# Recognizing a Helix, a Strand and the Chain Start: An Antibody Fv on a Bacterial Metalloprotease

The target surface here is a patch built from one helix, the edge of neighboring strands, and the loops around the start of the chain. It belongs to a metalloprotease from Amnibacterium, and the sequence shown may be only one domain of it. The binder is an antibody Fv, with a heavy and a light variable domain.

Target sequence: MSVLRVVVTRSGGFAGLTATTEVDDPDEAERITEAVHRAAGSPAGNRRDDFVYEFTIVTTTETEHVELTGAQVPAEVRARLR

Starting binder, heavy then light: VH: EVQLQQSGTVLARPGTSVKMSCKASGYIFSFYKIHWVKQRPGQGLEWIGSIFSYVDYINYKQKFKGKAKLTAVTSASTAYMEVNSLTNEDSAVYYCTRVDYKIPLDYWGQGTLVTVSA VL: DIQMTQTTSSLSASLGDRVTIGCRASQDIDFFLNWYQQKPDGAVRLLIYYIDELHSGVPSRFSGSGSGTHFSLTISNLEQEDIGTYFCHQSASSPHTFGSGTKLEIK

The predicted pose of the binder on its target:
């Protein structure tokens, strides 16, 4: 099973704003997916964030959905969203 | 069991091209990327590039753009690399290796020795 | 490009020894650090991926550690079959890059 792309949606905050970005580079999508999986396997920590990050991971066989808090999200992913 | 079987040793003259193969078995070929790695005698490993045949995505290290050409025939479970305009610096062992998104470079071919001589 | 440095080019050790091979990255590569063994006949295999994950079929006497820019491979209870050259590799950024290798000999 190989990662084709990742769609990242940030939602929440005071105004309920959403922002979406798409990672279509399979190499980058694969790196983000592995970072997301390692983050999801770790404790969420004690940080509270107004944003929720939803990852839609499209693979050759299925689509996976993962939700992380802002504290769990890799910095490079946060930078791709406004 | 995953296997990557590479084509045999090549003796080539300067200025010609070589096309080598990497035949995969034991898994669904299009689900995994194939990477290519060069090793000159007495030197370390140098990444050349990768191909993901499911979407025909090809990524090259800059110095190999125009020098190496990666292709694949999914129905034959075979990846290919062509190296053109051969010089002595192209004399090396060339490896193919597989990537799953969870486990990088988890299986390697046996290597193809290319020797370029006048 | 991310430069990977293995300052020790060769090691000579005795059977049963514990050896540690170092690797440094020119910038933070998070956990995208992998280790490979190349046997004298040229065969290459994955030992450890993502700093410390032991690949299937690799003996437990191999282990990895480190973070960020500094990483180590440790071989405990050295055996004759461990002769070869060990390479670190970063998969965090294109182009992928390898350390220059550390050749392990048994005296």
């Amino acid at each position: 099973m190989s990662v084709l792309r990742v769609v990242v949606t940030r939602s929440g905050g005071f105004a309920g704003l959403t922002a979406t970005t798409e990672v279509d580079d399979p190499d980058e999508a694969e790196r983000i997916t592995e970072a997301v999986h390692r983050a999801a396997g770790s404790p969420a920590g004690n940080r509270r964030d107004d944003f929720v990050y939803e990852f839609t991971i499209v693979t050759t066989t299925e689509t996976e959905h993962v939700e992380l808090t802002g504290a769990q999200v890799p910095a490079e992913v946060r930078a791709r969203l406004r | 069991e995953v296997q990557l079987q590479q084509s045999g040793t090549v003796l080539a003259r300067p200025g010609t091209s070589v096309k080598m193969s990497c035949k995969a078995s034991g898994y669904i070929f299009s689900f995994y990327k194939i990477h290519w790695v060069k090793q000159r005698p007495g030197q370390g490993l140098e990444w050349i590039g990768s191909i993901f045949s499911y979407v025909d995505y090809i990524n090259y290290k800059q110095k190999f753009k125009g020098k190496a050409k990666l292709t694949a025939v999914t129905s034959a479970s075979t990846a290919y690399m062509e190296v053109n305009s051969l010089t002595n610096e192209d004399s090396a062992v060339y490896y193919c290796t597989r990537v799953d998104y969870k486990i990088p470079l988890d299986y390697w071919g046996q290597g193809t020795l290319v020797t370029v001589s006048a | 490009d991310i430069q990977m440095t293995q300052t020790t080019s060769s090691l000579s050790a005795s059977l049963g020894d514990r050896v540690t091979i170092g690797c440094r990255a020119s910038q933070d590569i998070d956990f995208f650090l992998n280790w490979y063994q190349q046997k004298p006949d040229g065969a290459v295999r994955l030992l450890i991926y993502y700093i410390d994950e032991l690949h299937s079929g690799v003996p437990s006497r191999f282990s990895g550690s480190g973070s960020g820019t500094h990483f180590s491979l440790t071989i405990s209870n050295l055996e004759q079959e461990d002769i070869g050259t060990y390479f670190c590799h970063q998969s965090a950024s294109s182009p992928h890059t390898f350390g220059s290798g550390t050749k392990l000999e048994i005296k």

Numbering runs sequentially along each chain as shown, not by an antibody scheme. On the target, the helix presents E30, R31, E34, A35, H37 and R38, with P26 and D27 at its beginning. Beside it lie M1, S2, L4, D25, T60 and T61. In the modelled complex the heavy chain covers the chain start, the strand edge and the beginning of the helix, while the light chain sits farther along the helix, around R31, E34 and R38.

Every structure and every verdict on binding below is computed; no laboratory measurement of affinity supports them. Each candidate carries one mutation and is compared with the baseline, the best design so far.

## 1. Heavy F31D

The mutation F31D in the first heavy loop leaves predicted binding about level, so the baseline keeps F31. In the baseline, F31 lies against target T60 and T61, and its backbone hydrogen-bonds to S2. D31 keeps the backbone link to S2 and still touches T60, but loses T61. The retained backbone contact may be why so large a change in side chain costs so little.

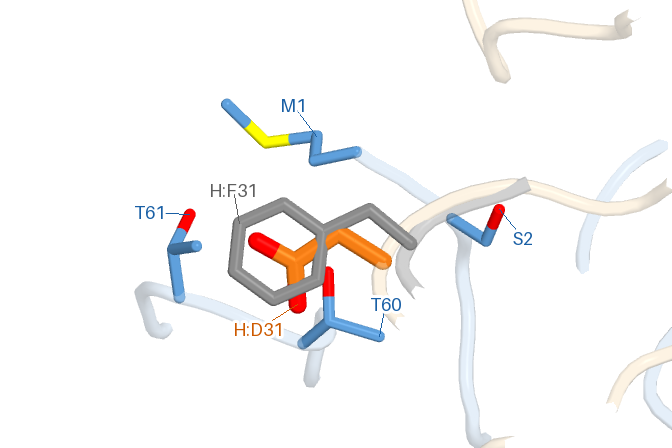
Heavy F31D, with the old side chain in gray, the new one in orange, and target residues M1, S2, T60 and T61 in blue. Each close-up shows one of several predicted models, with close polar atoms joined by dashes; some don't hold up in repeat predictions, and the text doesn't count them.

## 2. Heavy Y57S

Heavy Y57S is predicted to impair binding, and the baseline is unchanged. Y57, in the second heavy loop, hydrogen-bonds to target D25 and lies against P26. The model does not place S57 reliably, so its contacts are unknown. Serine is polar but small, and probably cannot replace the ring's contact with P26.

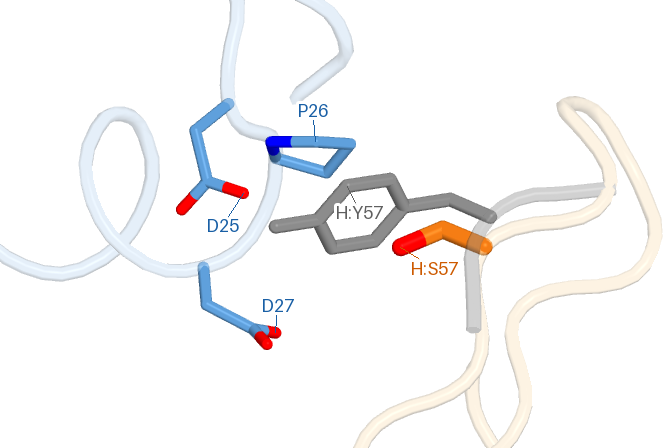
Heavy Y57S beside target residues D25, P26 and D27.

## 3. Heavy Y54E

With heavy Y54E, computed binding goes down sharply; Y54 stays in the baseline. This second-loop tyrosine rests on target L4 and T60. No trustworthy position emerges for E54, but a charged side chain is likely a poor substitute for an aromatic ring against a leucine.

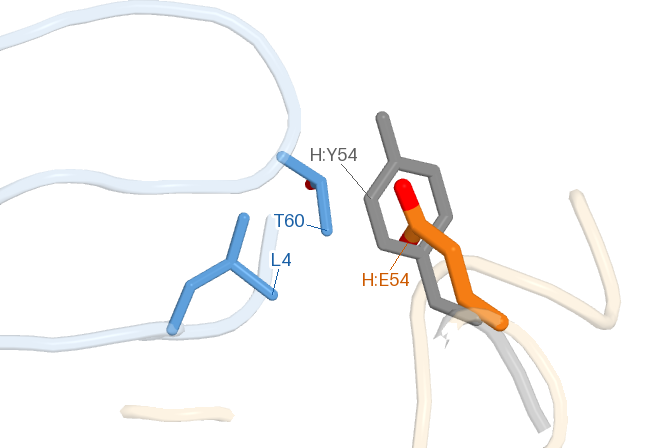
Heavy Y54E laid onto the earlier design's pose, near target residues L4 and T60.

## 4. Light S91L

Light S91L is predicted to bind more weakly, so S91 is kept. The residue belongs to the third light loop and makes only marginal contact with target R31, before and after the mutation. Elsewhere the model even adds heavy-chain contacts: F31 gains a further backbone hydrogen bond with S2, Y32 touches M1, and D100 hydrogen-bonds to the backbone of M1. The contacts do not explain the loss.

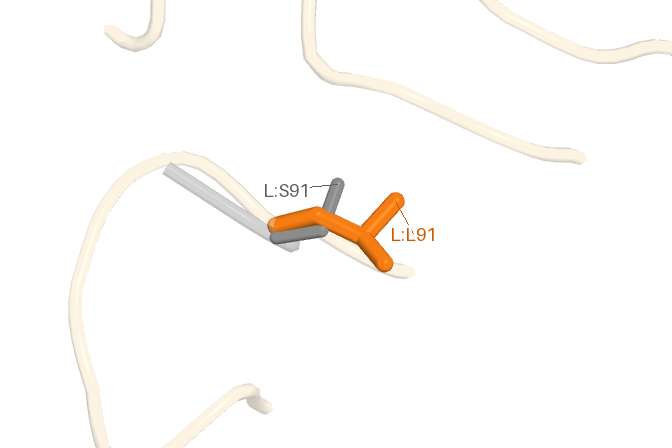
Light S91L, where no target residue is close enough to be drawn.

## 5. Heavy Y54L

Heavy Y54L is predicted to impair binding severely, and the baseline again retains Y54. Leucine is nonpolar and might seem suited to target L4, yet the model gives it no dependable placement. Since glutamate at this position also does very badly, the inference is that the tyrosine's aromatic ring matters here, not just its greasy character.

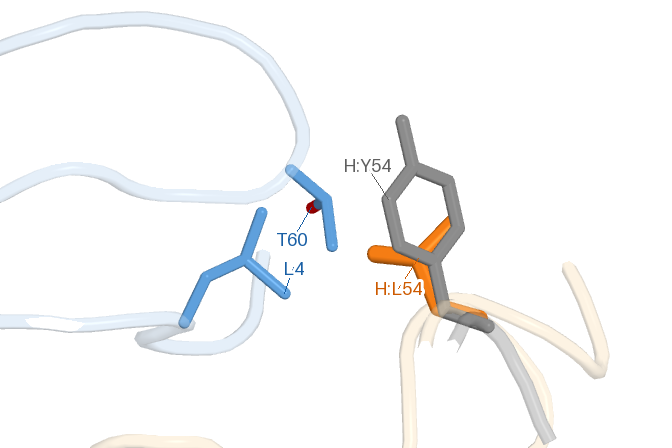
Heavy Y54L laid onto the earlier design's pose, near target residues L4 and T60.

## 6. Heavy Y57F

Removing only a hydroxyl, heavy Y57F sends computed binding down by a large margin; the baseline keeps Y57. The tyrosine's hydrogen bond to target D25 is no longer possible for the phenylalanine side chain, whose modelled position is uncertain. A purely nonpolar ring probably sits poorly beside the acidic D25 and D27, which would fit its doing worse than the small, polar serine.

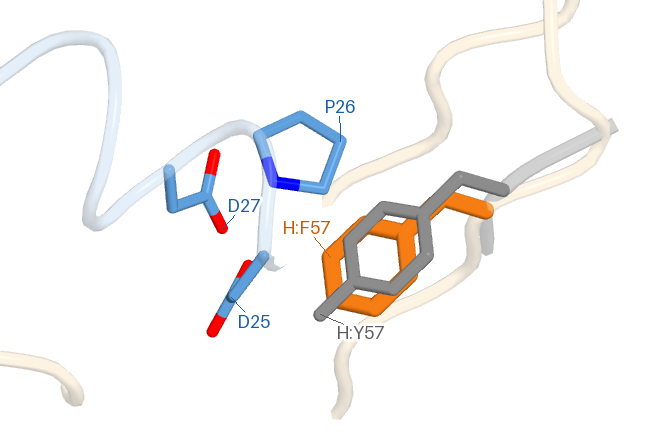
Heavy Y57F beside target residues D25, P26 and D27.

## 7. Light A92G

Light A92G is predicted to bind far more weakly, and A92 remains. This third-loop alanine reaches target R31 through a backbone hydrogen bond, which is not confidently recovered in the candidate. Glycine is more flexible than alanine, so the loop may hold that backbone less steadily.

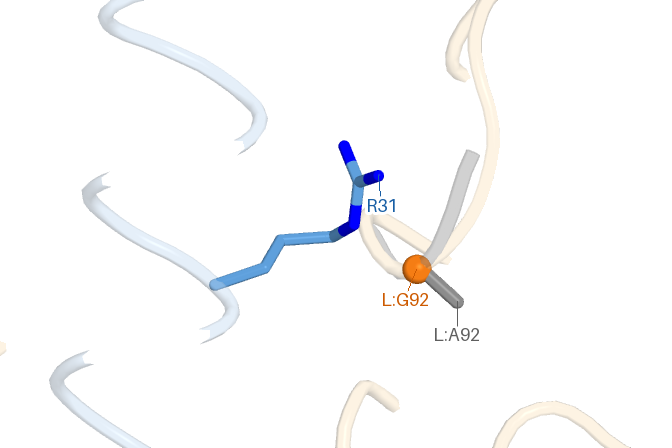
Light A92G laid onto the earlier design's pose, near target residue R31.

## 8. Heavy Y57Q

Heavy Y57Q is predicted to impair binding, leaving the baseline as it was. Here the new side chain is placed well: Q57 keeps both the hydrogen bond to target D25 and the contact with P26. The heavy chain also gains contacts with S2 and M1 through F31, Y32 and D100, the same ones that accompany light S91L. What glutamine lacks is the aromatic ring, a likely but unproven reason for the loss.

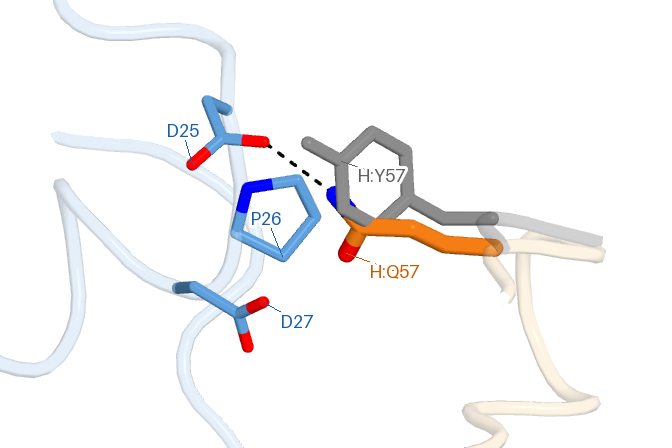
Heavy Y57Q beside target residues D25, P26 and D27.

## 9. Light F31Y

For light F31Y, computed binding goes down steeply, so F31 is retained. This residue of the first light loop lies against target E34, A35 and R38. Tyrosine adds just one hydroxyl, yet the model cannot settle its position. The added polarity may be unwelcome where the phenylalanine packs.

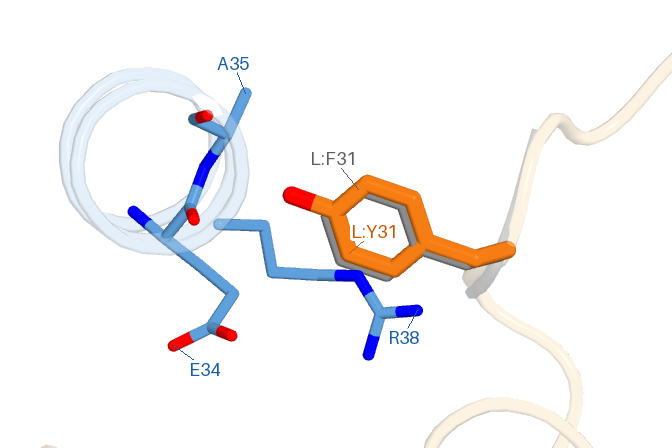
Light F31Y laid onto the earlier design's pose, near target residues E34, A35 and R38.

## 10. Heavy Y57R

Heavy Y57R is predicted to bind more weakly, and Y57 stays. The chemistry looks attractive, since R57 forms salt bridges with target D25 and D27. But the contact with P26 goes, and across the interface the light chain loses F32's packing on R31 and A92's backbone hydrogen bond to R31. The new charge pairing apparently does not repay these losses.

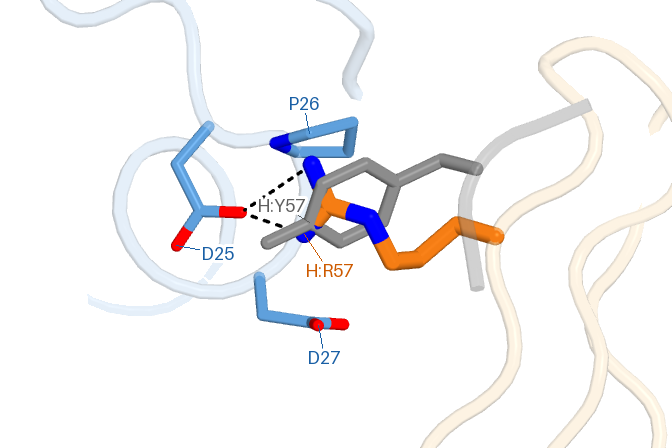
Heavy Y57R beside target residues D25, P26 and D27.

## 11. Light F32R

Light F32R is predicted to improve binding and is carried forward into the baseline. F32, in the first light loop, packs against target R31 and E34. R32 instead forms salt bridges with E34 and E76 and hydrogen-bonds to the backbone of R31. A positive side chain between two acids is a plausible source of the gain, although small contacts also appear on the heavy chain, at F31, Y32 and Y57.

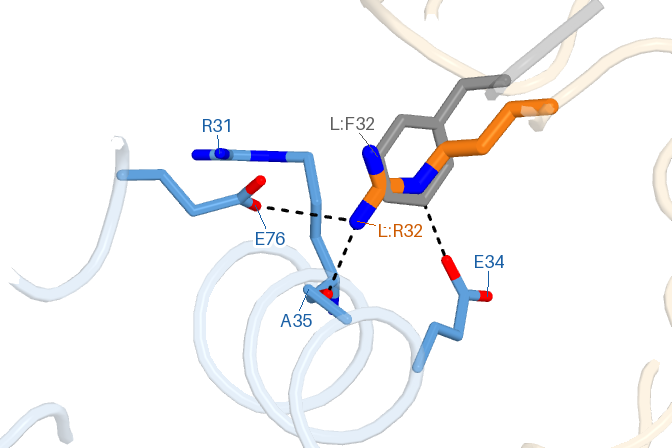
Light F32R among target residues R31, E34, A35 and E76.

## 12. Heavy V99K

Heavy V99K, added to light R32, is predicted to bind more tightly; the baseline now carries both mutations. V99 sits in the third heavy loop, only grazing target M1, S2 and E30. K99 makes salt bridges with E30 and E34. The likely reason is charge: a lysine can engage two acids that the short, nonpolar valine leaves unanswered.

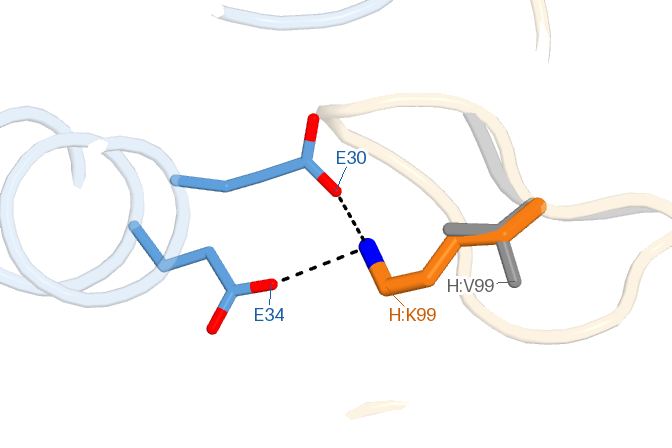
Heavy V99K beside target residues E30 and E34.

## 13. Heavy F52Y

Heavy F52Y is predicted to impair binding, so the baseline keeps F52. This second-loop residue packs among target S2, L4, P26 and T60. Y52 preserves all of that packing and adds a hydrogen bond to the backbone of S2, so the listed contacts do not account for the loss.

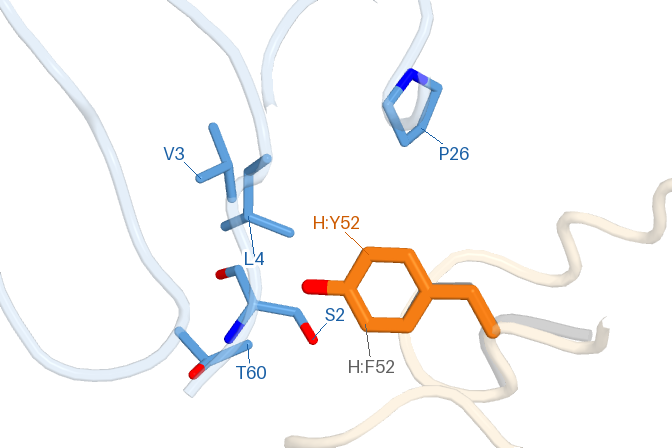
Heavy F52Y among target residues S2, V3, L4, P26 and T60.

## 14. Heavy F31L

Heavy F31L leaves computed binding roughly where it was, and F31 is kept. L31 holds the backbone hydrogen bonds to target S2, adds one to T60, and still packs on T60 and T61. Together with the similar result for aspartate, this suggests that the backbone contributes more here than the identity of the side chain.

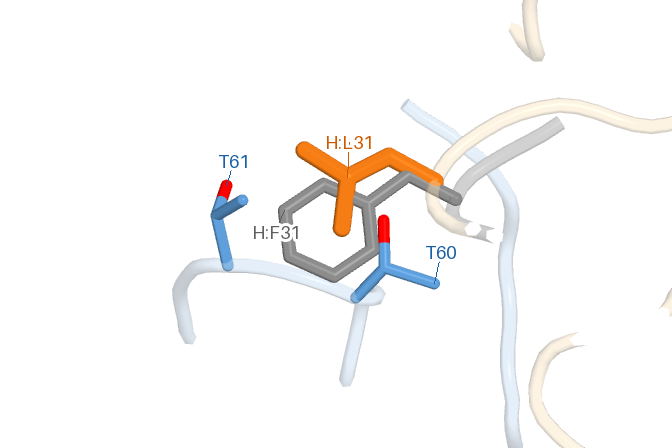
Heavy F31L beside target residues T60 and T61.

## 15. Light A92E

Light A92E makes no clear difference to predicted binding; the baseline retains A92. E92 keeps the backbone hydrogen bond to target R31 and adds a salt bridge with the same residue. That extra pairing brings no evident benefit, perhaps because the backbone link already does most of the work.

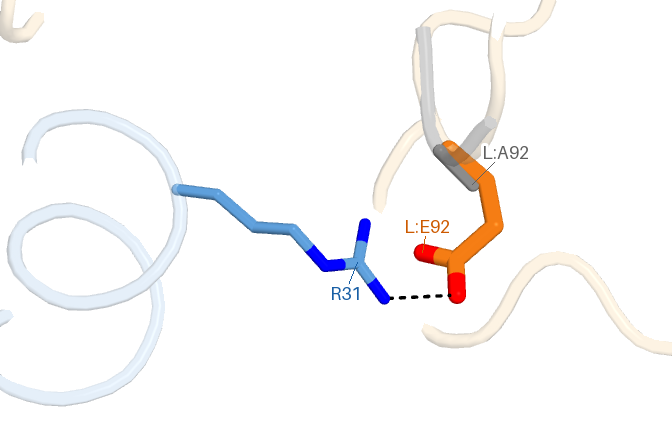
Light A92E beside target residue R31.

## 16. Light F31D

Light F31D is predicted to weaken binding greatly, and F31 stays in place. D31 forms a salt bridge with target R38 but gives up the packing on E34 and A35. It also brings a negative charge toward the acidic E34, so the pairing with R38 probably cannot make up for the lost aromatic surface.

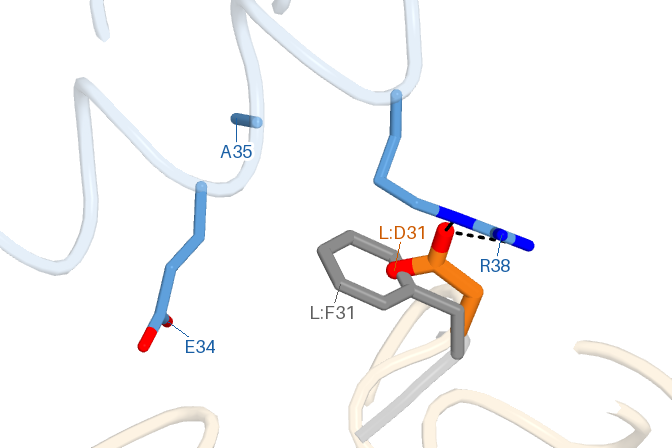
Light F31D among target residues E34, A35 and R38.

## 17. Heavy V55L

Heavy V55L holds predicted binding about even, so V55 is kept. The valine, in the second heavy loop, lies just within reach of target L4 and P26; the larger leucine packs on both. The extra nonpolar contact seems to add little at this position.

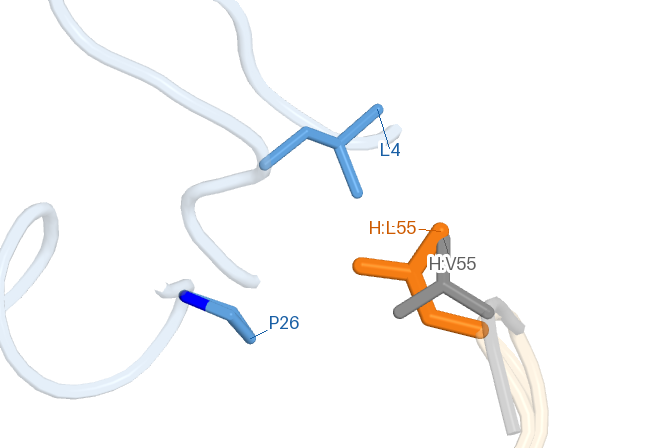
Heavy V55L beside target residues L4 and P26.

## The final design

The overall best is the baseline reached with light F32R and heavy V99K. It is predicted to bind far more tightly than the starting design, though confidence in its modelled interface is only moderate.

Final binder, heavy then light: VH: EVQLQQSGTVLARPGTSVKMSCKASGYIFSFYKIHWVKQRPGQGLEWIGSIFSYVDYINYKQKFKGKAKLTAVTSASTAYMEVNSLTNEDSAVYYCTRKDYKIPLDYWGQGTLVTVSA VL: DIQMTQTTSSLSASLGDRVTIGCRASQDIDFRLNWYQQKPDGAVRLLIYYIDELHSGVPSRFSGSGSGTHFSLTISNLEQEDIGTYFCHQSASSPHTFGSGTKLEIK

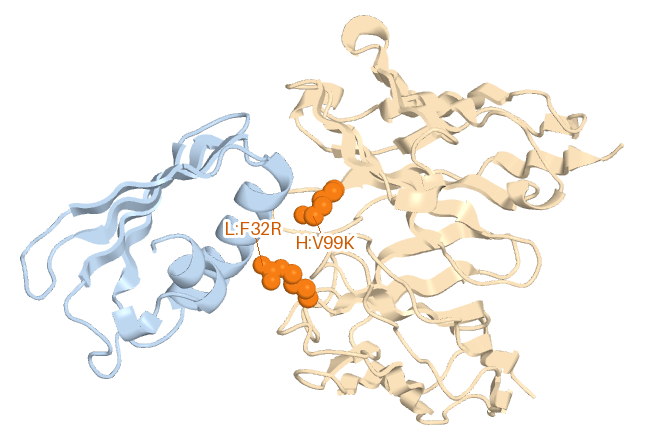
The whole final complex, with the target in pale blue, the binder in pale orange, and the side chains that differ from the start as orange spheres.

## What this target wants from a binder

The predictions favor positive side chains facing the helix's acids. Arginine at light 32, near E34 and E76, and lysine at heavy 99, near E30 and E34, are the two mutations that help. Charge is not enough by itself: arginine at heavy 57 pairs with D25 and D27 yet is predicted to bind more weakly than tyrosine.

Aromatic side chains carry much of the rest. Tyrosine is favored at heavy 54, against L4 and T60, where both leucine and glutamate fail badly. It is also favored at heavy 57, where the ring and the hydroxyl both appear to matter: serine, glutamine and arginine are worse, and phenylalanine is much worse. Phenylalanine is preferred over tyrosine at heavy 52, and over tyrosine and aspartate at light 31.

Some positions are more forgiving. Heavy 31 accepts phenylalanine, aspartate or leucine while its backbone holds S2, and heavy 55 accepts valine or leucine. Light 92 tolerates alanine or glutamate, but glycine is best avoided, as is leucine at light 91. Heavy K33, N59 and Y101 also make prominent modelled contacts, but no mutation tests them, so their importance remains an expectation.

The broader lesson is that an added contact is not a reliable sign of tighter predicted binding. Several candidates gain hydrogen bonds or salt bridges and still fall behind, so a new interaction has to be weighed against the packing it replaces.